Designing a nanobody against a putative Zn-ribbon protein

The target is a putative Zn-ribbon-containing protein involved in phosphonate metabolism.

Target sequence: MSDETRDSNGTALADGDNVTVIKDLKVKGTSSTIKRGTLVKGIRLTGNPDAVECRVEKIKGLVLRTEFLKKA

Starting nanobody, numbered sequentially along its chain: QLQLVESGGGLVQPGGSLRLSCEASGFHFDDDEYAWYRQAPGKQRELVAFISSSGRTRYADSVKGRFTISRDNAKNTVYLQMNSLRPEDTAIYYCAKMDLDDDEVSLMYWGKGTPVTVSS

A model of the two together, with the target as the first chain:
Amino acid sequence: MSDETRDSNGTALADGDNVTVIKDLKVKGTSSTIKRGTLVKGIRLTGNPDAVECRVEKIKGLVLRTEFLKKA
Amino acid sequence: QLQLVESGGGLVQPGGSLRLSCEASGFHFDDDEYAWYRQAPGKQRELVAFISSSGRTRYADSVKGRFTISRDNAKNTVYLQMNSLRPEDTAIYYCAKMDLDDDEVSLMYWGKGTPVTVSS
């Protein structure tokens, strides 16, 4: 399960990893944007190899596509 | 509004079986992806099982061969069949939903959880 989740460069991701966001990302259903370069700590795998779950600032339960992430 | 309601939890003896249900309302079920997570007292929440919109499944190693996730699109319901239950499976089980269909960051939606206790 965890071996199939990879960042935008093909680097394997695991629970607890830190990543940076490689482009501005709009948070669905809100006016909020996660800026390019934002450090996201402590990601969680989701079972979908294309997505991780995380918390950014005070917003919990965000789902980020791994193609927009780079392992920090 | 969007809701996930779990049911089917309870007390069961080791070796027993339970079937958890997660009824989704206000969602487009056919496009949504779902997972079951569990959290035992004093432990971090962990992924148990996942089902994609096309029906592909994935499982945590600790439950492979014993648990089966499935979905019934006509009933907007996701199931977790749990067989050969062990005391280590004792936890609150949460249904979660995510939507991963564009360039945007989505929210993961959680049910309130259904407790499962495996004890003799």

Every structure and binding effect described here is a computer prediction, not a measurement.

1. The first mutant has leucine in place of Phe50 in CDR2 and, in CDR3, isoleucine in place of Leu100, tryptophan in place of Asp101 and aspartate in place of Met108. The original residues contact, respectively, target Gly47 and Asn48; Ala51 and Arg65; Lys28; and Thr46, Glu53, Gly61 and Val63. The predicted effect is strongly negative, so the starting design stays. No reliable pose emerges, though aspartate beside target Glu53 could be repelled.

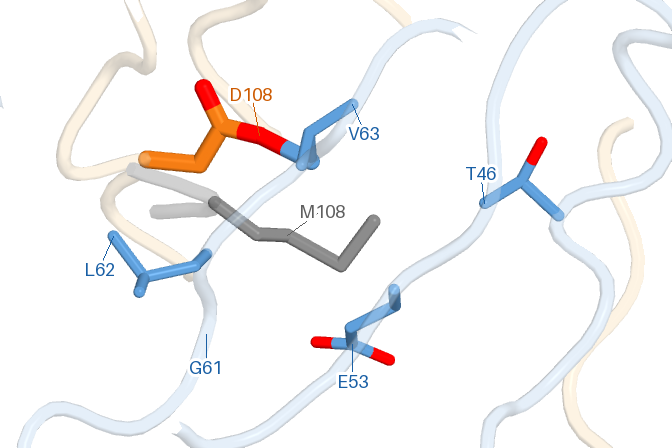
Aspartate in place of Met108 near target Thr46, Glu53 and Val63, with the old side chain gray, the new one orange and target residues blue. In every panel, a dashed line is a polar contact in that particular model; a bond that most other predictions lack is treated as absent in the text.

2. In CDR3, isoleucine goes in place of Asp103, which has no stable contact, and arginine in place of Glu104, which rests against target Lys28. The mutant is predicted to bind more weakly and is dropped. Both new residues only graze the target, and arginine may be unwelcome near target Lys26 and Lys28.

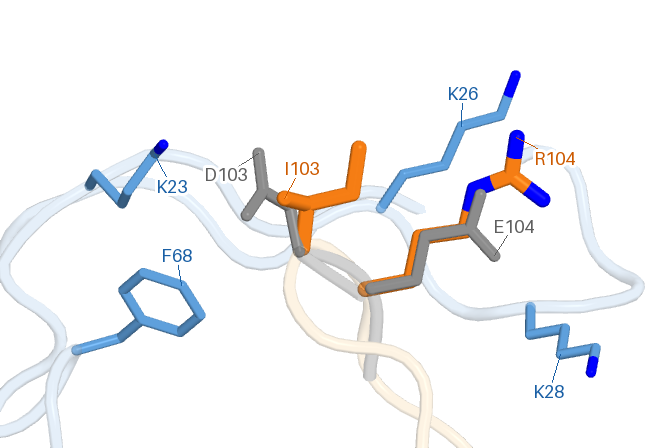
Isoleucine in place of Asp103 and arginine in place of Glu104, with target Lys26, Lys28 and Phe68.

3. CDR3 receives proline in place of Asp102, threonine in place of Asp103, tyrosine in place of Glu104 and threonine in place of Ser106. The aspartates make little contact, Glu104 meets target Lys28, and Ser106 pairs its backbone with target Val63. This mutant comes out ahead in the prediction and becomes the best design so far. Tyr104 lies against target Lys26 and Lys28, Thr106 also reaches Lys28, and binder Met98 and Leu107 gain contacts. Added packing probably helps, though no single mutation can be credited.

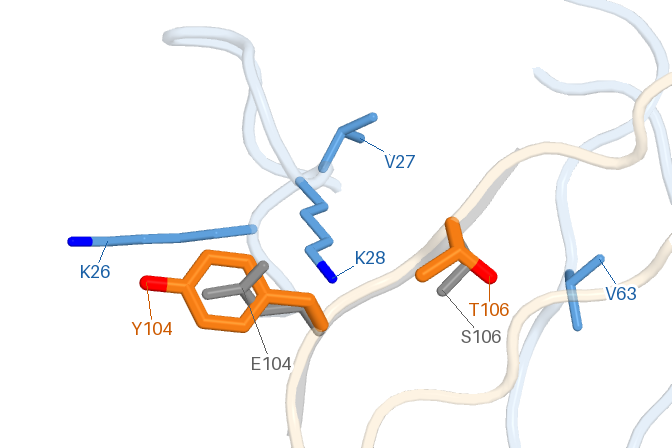
Tyrosine in place of Glu104 and threonine in place of Ser106, with target Lys26, Lys28 and Val63.

4. Aspartate goes in place of Arg58 in CDR2, and tyrosine in place of Val105 in CDR3. Arg58 forms a salt bridge with target Glu4 and a hydrogen bond to the Gly47 backbone, while Val105 nestles among target Leu25, Val27, Ile34, Leu62 and Leu64. By the model, the mutant is far less likely to bind, and it is discarded. Its placement is uncertain, but tyrosine may be too large for that hydrophobic pocket.

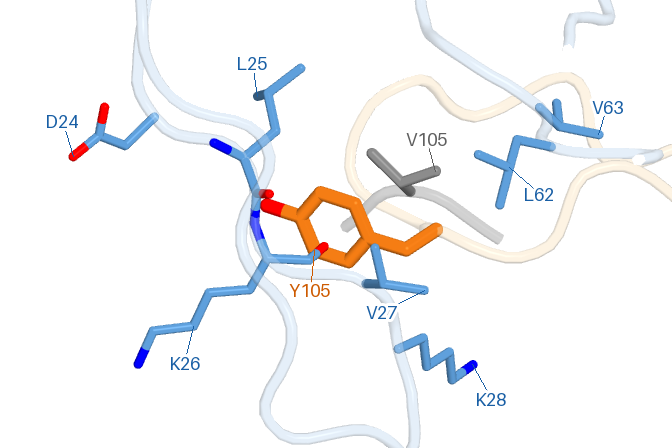
Tyrosine in place of Val105, laid onto the earlier pose, with target Leu25, Val27 and Leu62.

5. This mutant has phenylalanine in place of both Tyr59 (CDR2) and Leu100, serine in place of Asp101 and histidine in place of Tyr104. Tyr59 grazes target Met1, Leu100 meets target Ala51 and Arg65, and the other two engage target Lys28. The set is predicted to be deleterious and is not kept. Phe100 and His104 preserve the packing, but Ser101 loses the salt bridge to target Lys28, a plausible cost.

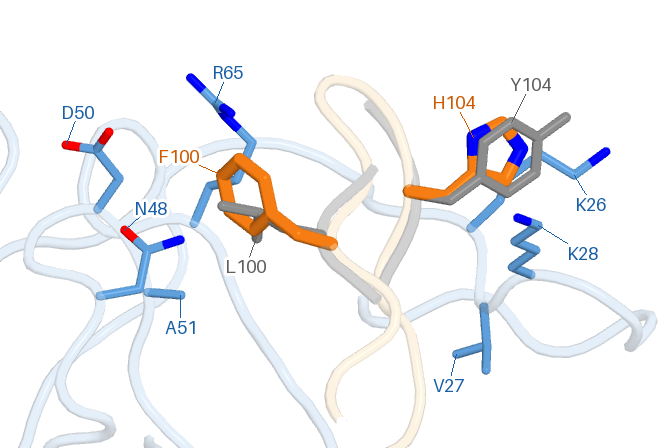
Phenylalanine in place of Leu100 and histidine in place of Tyr104, with target Lys26, Lys28, Ala51 and Arg65.

6. Tryptophan goes in place of Leu100, which lies against target Ala51 and Arg65, and glutamine in place of Pro102, which brushes target Arg65 and Phe68. The pair falls far behind in the prediction and is dropped. With no dependable structure, crowding by tryptophan and a floppier loop are only guesses.

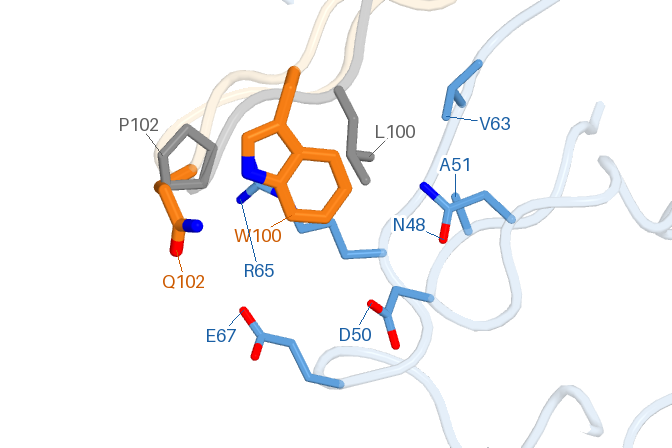
Tryptophan in place of Leu100 and glutamine in place of Pro102, with target Asp50, Ala51 and Arg65.

7. Methionine goes in place of Val105, in the hydrophobic pocket, and isoleucine in place of Leu107, beside target Leu62. The predicted effect is negative, and neither is kept. Met105 retains the pocket contacts, Ile107 shifts to target Val27, and binder Met108 loses target Thr46. The altered shapes may nudge this stretch of CDR3 out of position.

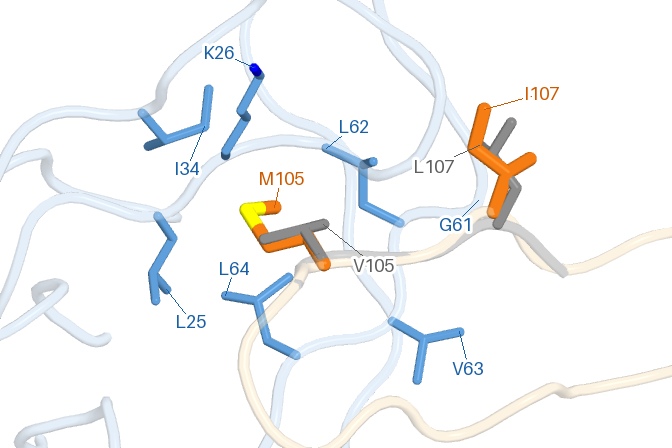
Methionine in place of Val105 and isoleucine in place of Leu107, with target Leu25, Ile34, Leu62 and Leu64.

8. CDR3 takes valine in place of Met98 and arginine in place of Met108. Both methionines touch target Thr46 and Val63. The mutant is predicted to bind much more weakly and is set aside. It has no trustworthy pose, but shortening one side chain and charging the other may spoil their shared nonpolar contact.

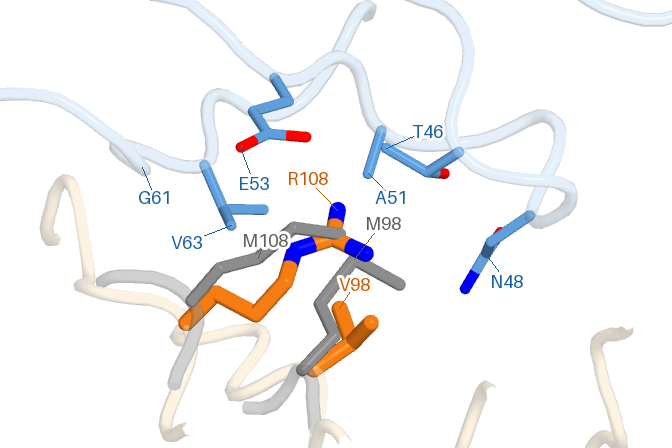
Valine in place of Met98 and arginine in place of Met108, with target Thr46, Glu53 and Val63.

9. Lysine goes in place of both Arg58, the partner of target Glu4, and Val105, the pocket residue. These mutations are predicted to be strongly deleterious and are rejected. The model cannot place the binder with confidence; burying a charge among the target's leucines is a likely difficulty.

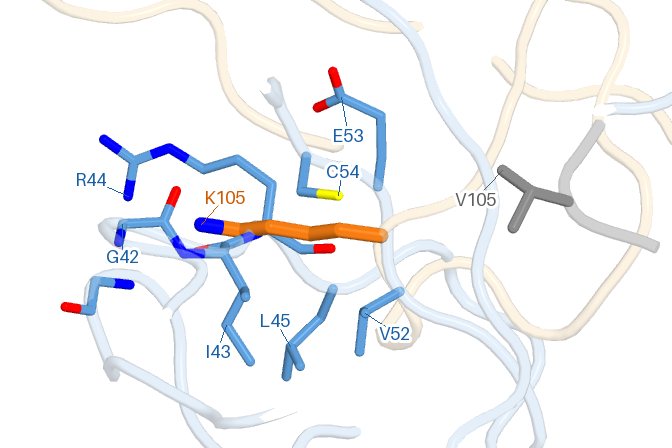
Lysine in place of Val105, laid onto the earlier pose, with target Ile43, Leu45, Val52 and Glu53.

10. This mutant carries tyrosine in place of both Arg58 and Leu100, glutamate in place of Asp101 and asparagine in place of Leu107. The old residues supply salt bridges to target Glu4 and Lys28 and packing against target Ala51, Arg65 and Leu62. It comes out far behind in the prediction and is dropped. No reliable contacts are available to explain why.

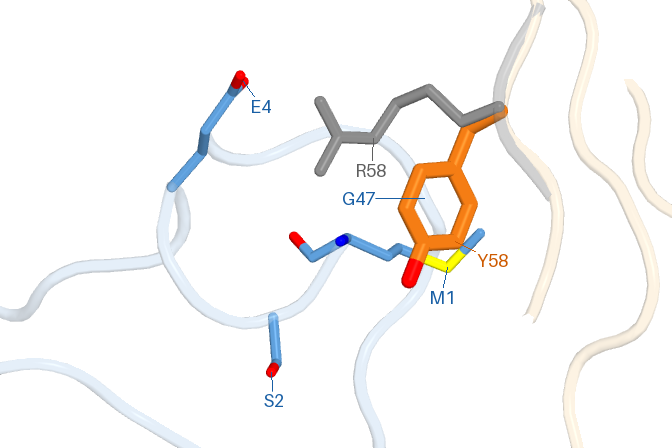
Tyrosine in place of Arg58, laid onto the earlier pose, with target Met1, Glu4 and Gly47.

11. Tryptophan goes in place of Arg58, which bonds to target Glu4 and Gly47, and arginine in place of Met108, which covers target Thr46, Glu53 and Val63. Binding is much less likely, by the model, and neither is kept. Arg108 gains a salt bridge to target Glu53 but leaves Val63, Trp58 finds no lasting partner, and binder Leu47 loses target Met1. The new charge pair apparently cannot repay these losses.

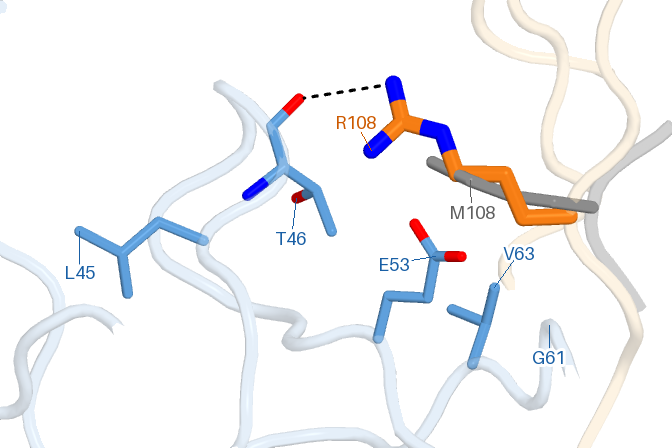
Arginine in place of Met108, with target Thr46, Glu53, Gly61 and Val63.

12. The mutations are lysine in place of Ser53 (CDR2), asparagine in place of Arg58, phenylalanine in place of Met98 and aspartate in place of Thr103. Ser53 and Thr103 make little or no contact, Arg58 holds target Glu4 and Gly47, and Met98 meets target Thr46, Asn48 and Val63. The predicted effect is strongly negative, so the set is discarded. Asn58 keeps the bond to target Gly47 and Asp103 pairs with target Lys23, but Phe98 misses target Val63 and binder Glu33 nears the like-charged target Asp50. The interface seems to shift unfavorably, with no one mutation clearly responsible.

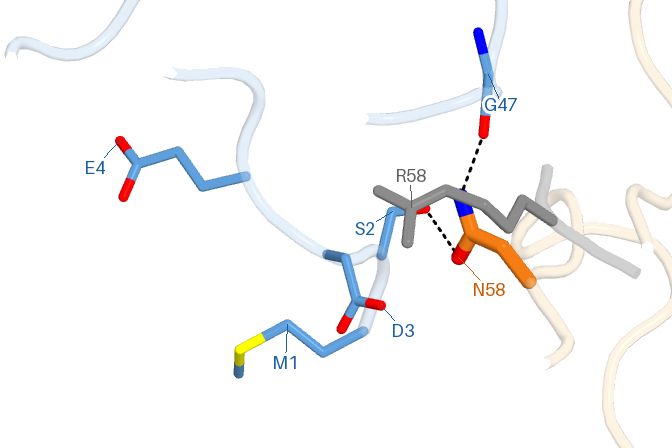
Asparagine in place of Arg58, with target Ser2, Glu4 and Gly47.

13. Leucine goes in place of Glu33 (CDR1), phenylalanine in place of Arg58, glutamine in place of Leu100 and isoleucine in place of Tyr104. The old partners include target Asn48, Glu4, Ala51 and Lys26, respectively. Predicted binding is far weaker, and the mutant is dropped. No clear pose reveals the cause, although Leu33 and Phe58 cannot make the former side-chain hydrogen bonds.

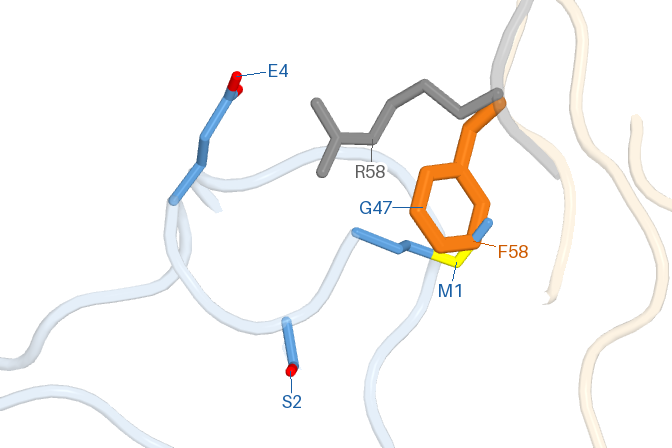
Phenylalanine in place of Arg58, laid onto the earlier pose, with target Met1, Glu4 and Gly47.

14. Asparagine goes in place of Arg58, which engages target Glu4 and Gly47, and arginine in place of Leu107, which leans on target Leu62. The mutant is predicted to bind more tightly and becomes the best design so far. Asn58 touches target Ser2 and hydrogen-bonds to the backbone of target Asp3 and Gly47, while Arg107 still meets target Leu62. Binder Arg45 gains a hydrogen bond to target Arg44. The new bonds may outweigh contacts lost by binder Asp99 and Leu100, but the two mutations' effects cannot be separated.

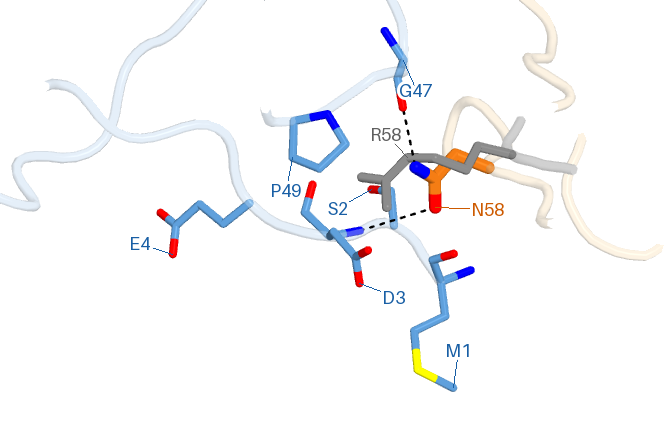
Asparagine in place of Arg58, with target Ser2, Asp3 and Gly47.

15. Phenylalanine goes in place of Met98, which rests on target Thr46, Asn48 and Val63, and isoleucine in place of Asp99, now only brushing target Lys28 and Val63. The pair is predicted to be beneficial and is carried forward. Phe98 keeps all three partners, and Ile99 makes little contact. Binder Leu100 settles against target Asp50, Ala51 and Arg65, while Arg107 leaves target Leu62. The gain may come from a better-seated loop.

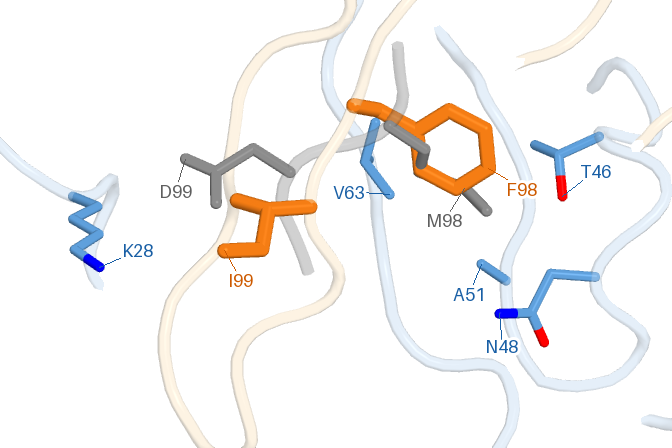
Phenylalanine in place of Met98 and isoleucine in place of Asp99, with target Lys28, Thr46, Asn48 and Val63.

16. Alanine goes in place of Tyr59, which skims target Met1, and glutamate in place of Tyr104, which lies along target Lys26 and Lys28. The result is predicted to be about neutral, and the best design so far stays. Glu104 keeps both lysine contacts, so charge attraction may substitute for the ring, while position 59 remains peripheral.

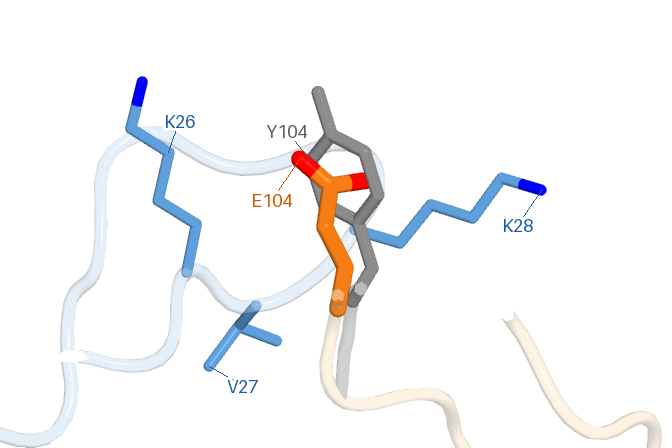
Glutamate in place of Tyr104, with target Lys26, Val27 and Lys28.

17. Aspartate goes in place of Tyr59, near target Met1, and serine in place of Thr106, which contacts target Lys28 and Val63. The mutant comes out behind in the prediction and is not kept. Ser106 retains the backbone bond but loses target Lys28, and binder Trp110 loses target Gly61. Threonine's methyl group may matter, though Asp59 near the target's acidic N-terminal segment could also contribute.

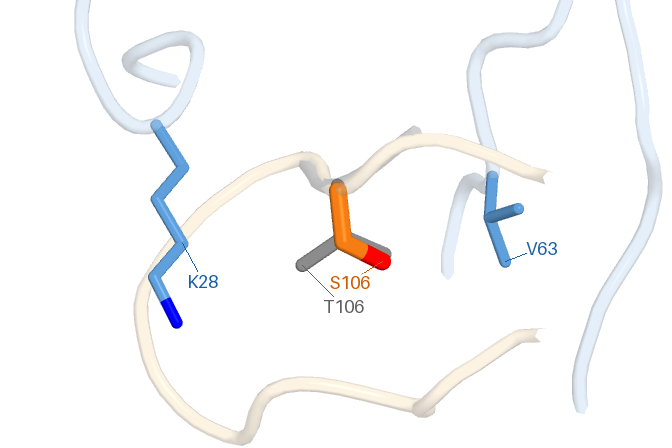
Serine in place of Thr106, with target Lys28 and Val63.

18. Valine goes in place of Tyr104, beside target Lys26 and Lys28, and leucine in place of Arg107, which now touches target Ile59 and hydrogen-bonds to the Lys60 backbone. By the model, this mutant is less likely to bind, and it is dropped. Val104 keeps both lysines and Leu107 returns to target Leu62. Losing arginine's hydrogen bond may explain the result, along with binder Asp101's lost salt bridge and Trp110's lost packing.

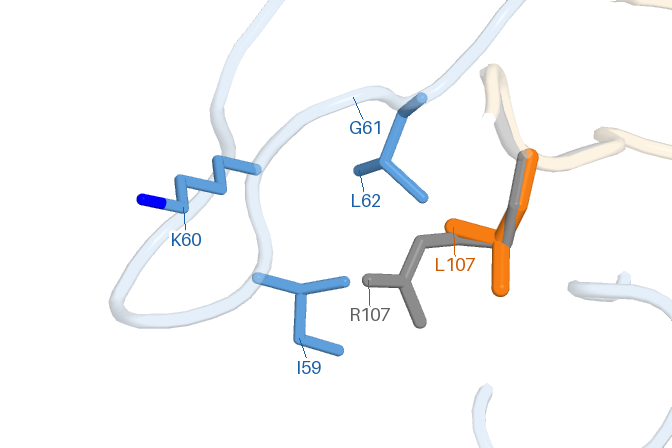
Leucine in place of Arg107, with target Ile59, Lys60 and Leu62.

The best design overall is mutant 15, which is far more likely to bind than the start, by the model, and has a confidently predicted interface. It carries Asn58, Phe98, Ile99, Pro102, Thr103, Tyr104, Thr106 and Arg107.

Final sequence: QLQLVESGGGLVQPGGSLRLSCEASGFHFDDDEYAWYRQAPGKQRELVAFISSSGRTNYADSVKGRFTISRDNAKNTVYLQMNSLRPEDTAIYYCAKFILDPTYVTRMYWGKGTPVTVSS

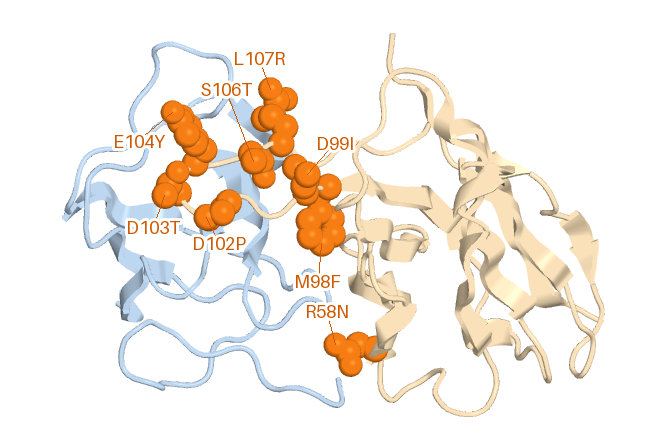
The final complex, with the target pale blue, the binder pale orange and side chains that differ from the start as orange spheres.

The predictions favor a CDR3 whose backbone pairs with the target: Val105 with target Lys26 and Lys28, Thr106 with target Val63, and Met108 with target Gly61. Along this stretch they prefer compact, hydrophobic valine at 105, threonine at 106, arginine at 107 and uncharged methionine at 108. Phe98 and Leu100 add nonpolar packing, while Asp101 and either tyrosine or glutamate at 104 suit the target's lysines. Outside CDR3, binder Glu33, Leu47 and Phe50 cover the target loop from Thr46 to Asn48, and position 58 does best with a hydrogen-bond donor to target Gly47.

The predictions disfavor larger or charged residues at 105, a charge at 108, aromatic or acidic residues at 58 and aromatic residues at 100. Each preference is inferred from mutations made together, and context matters: Asn58 and Phe98 appear both in a mutant predicted to bind far more weakly and in the final design.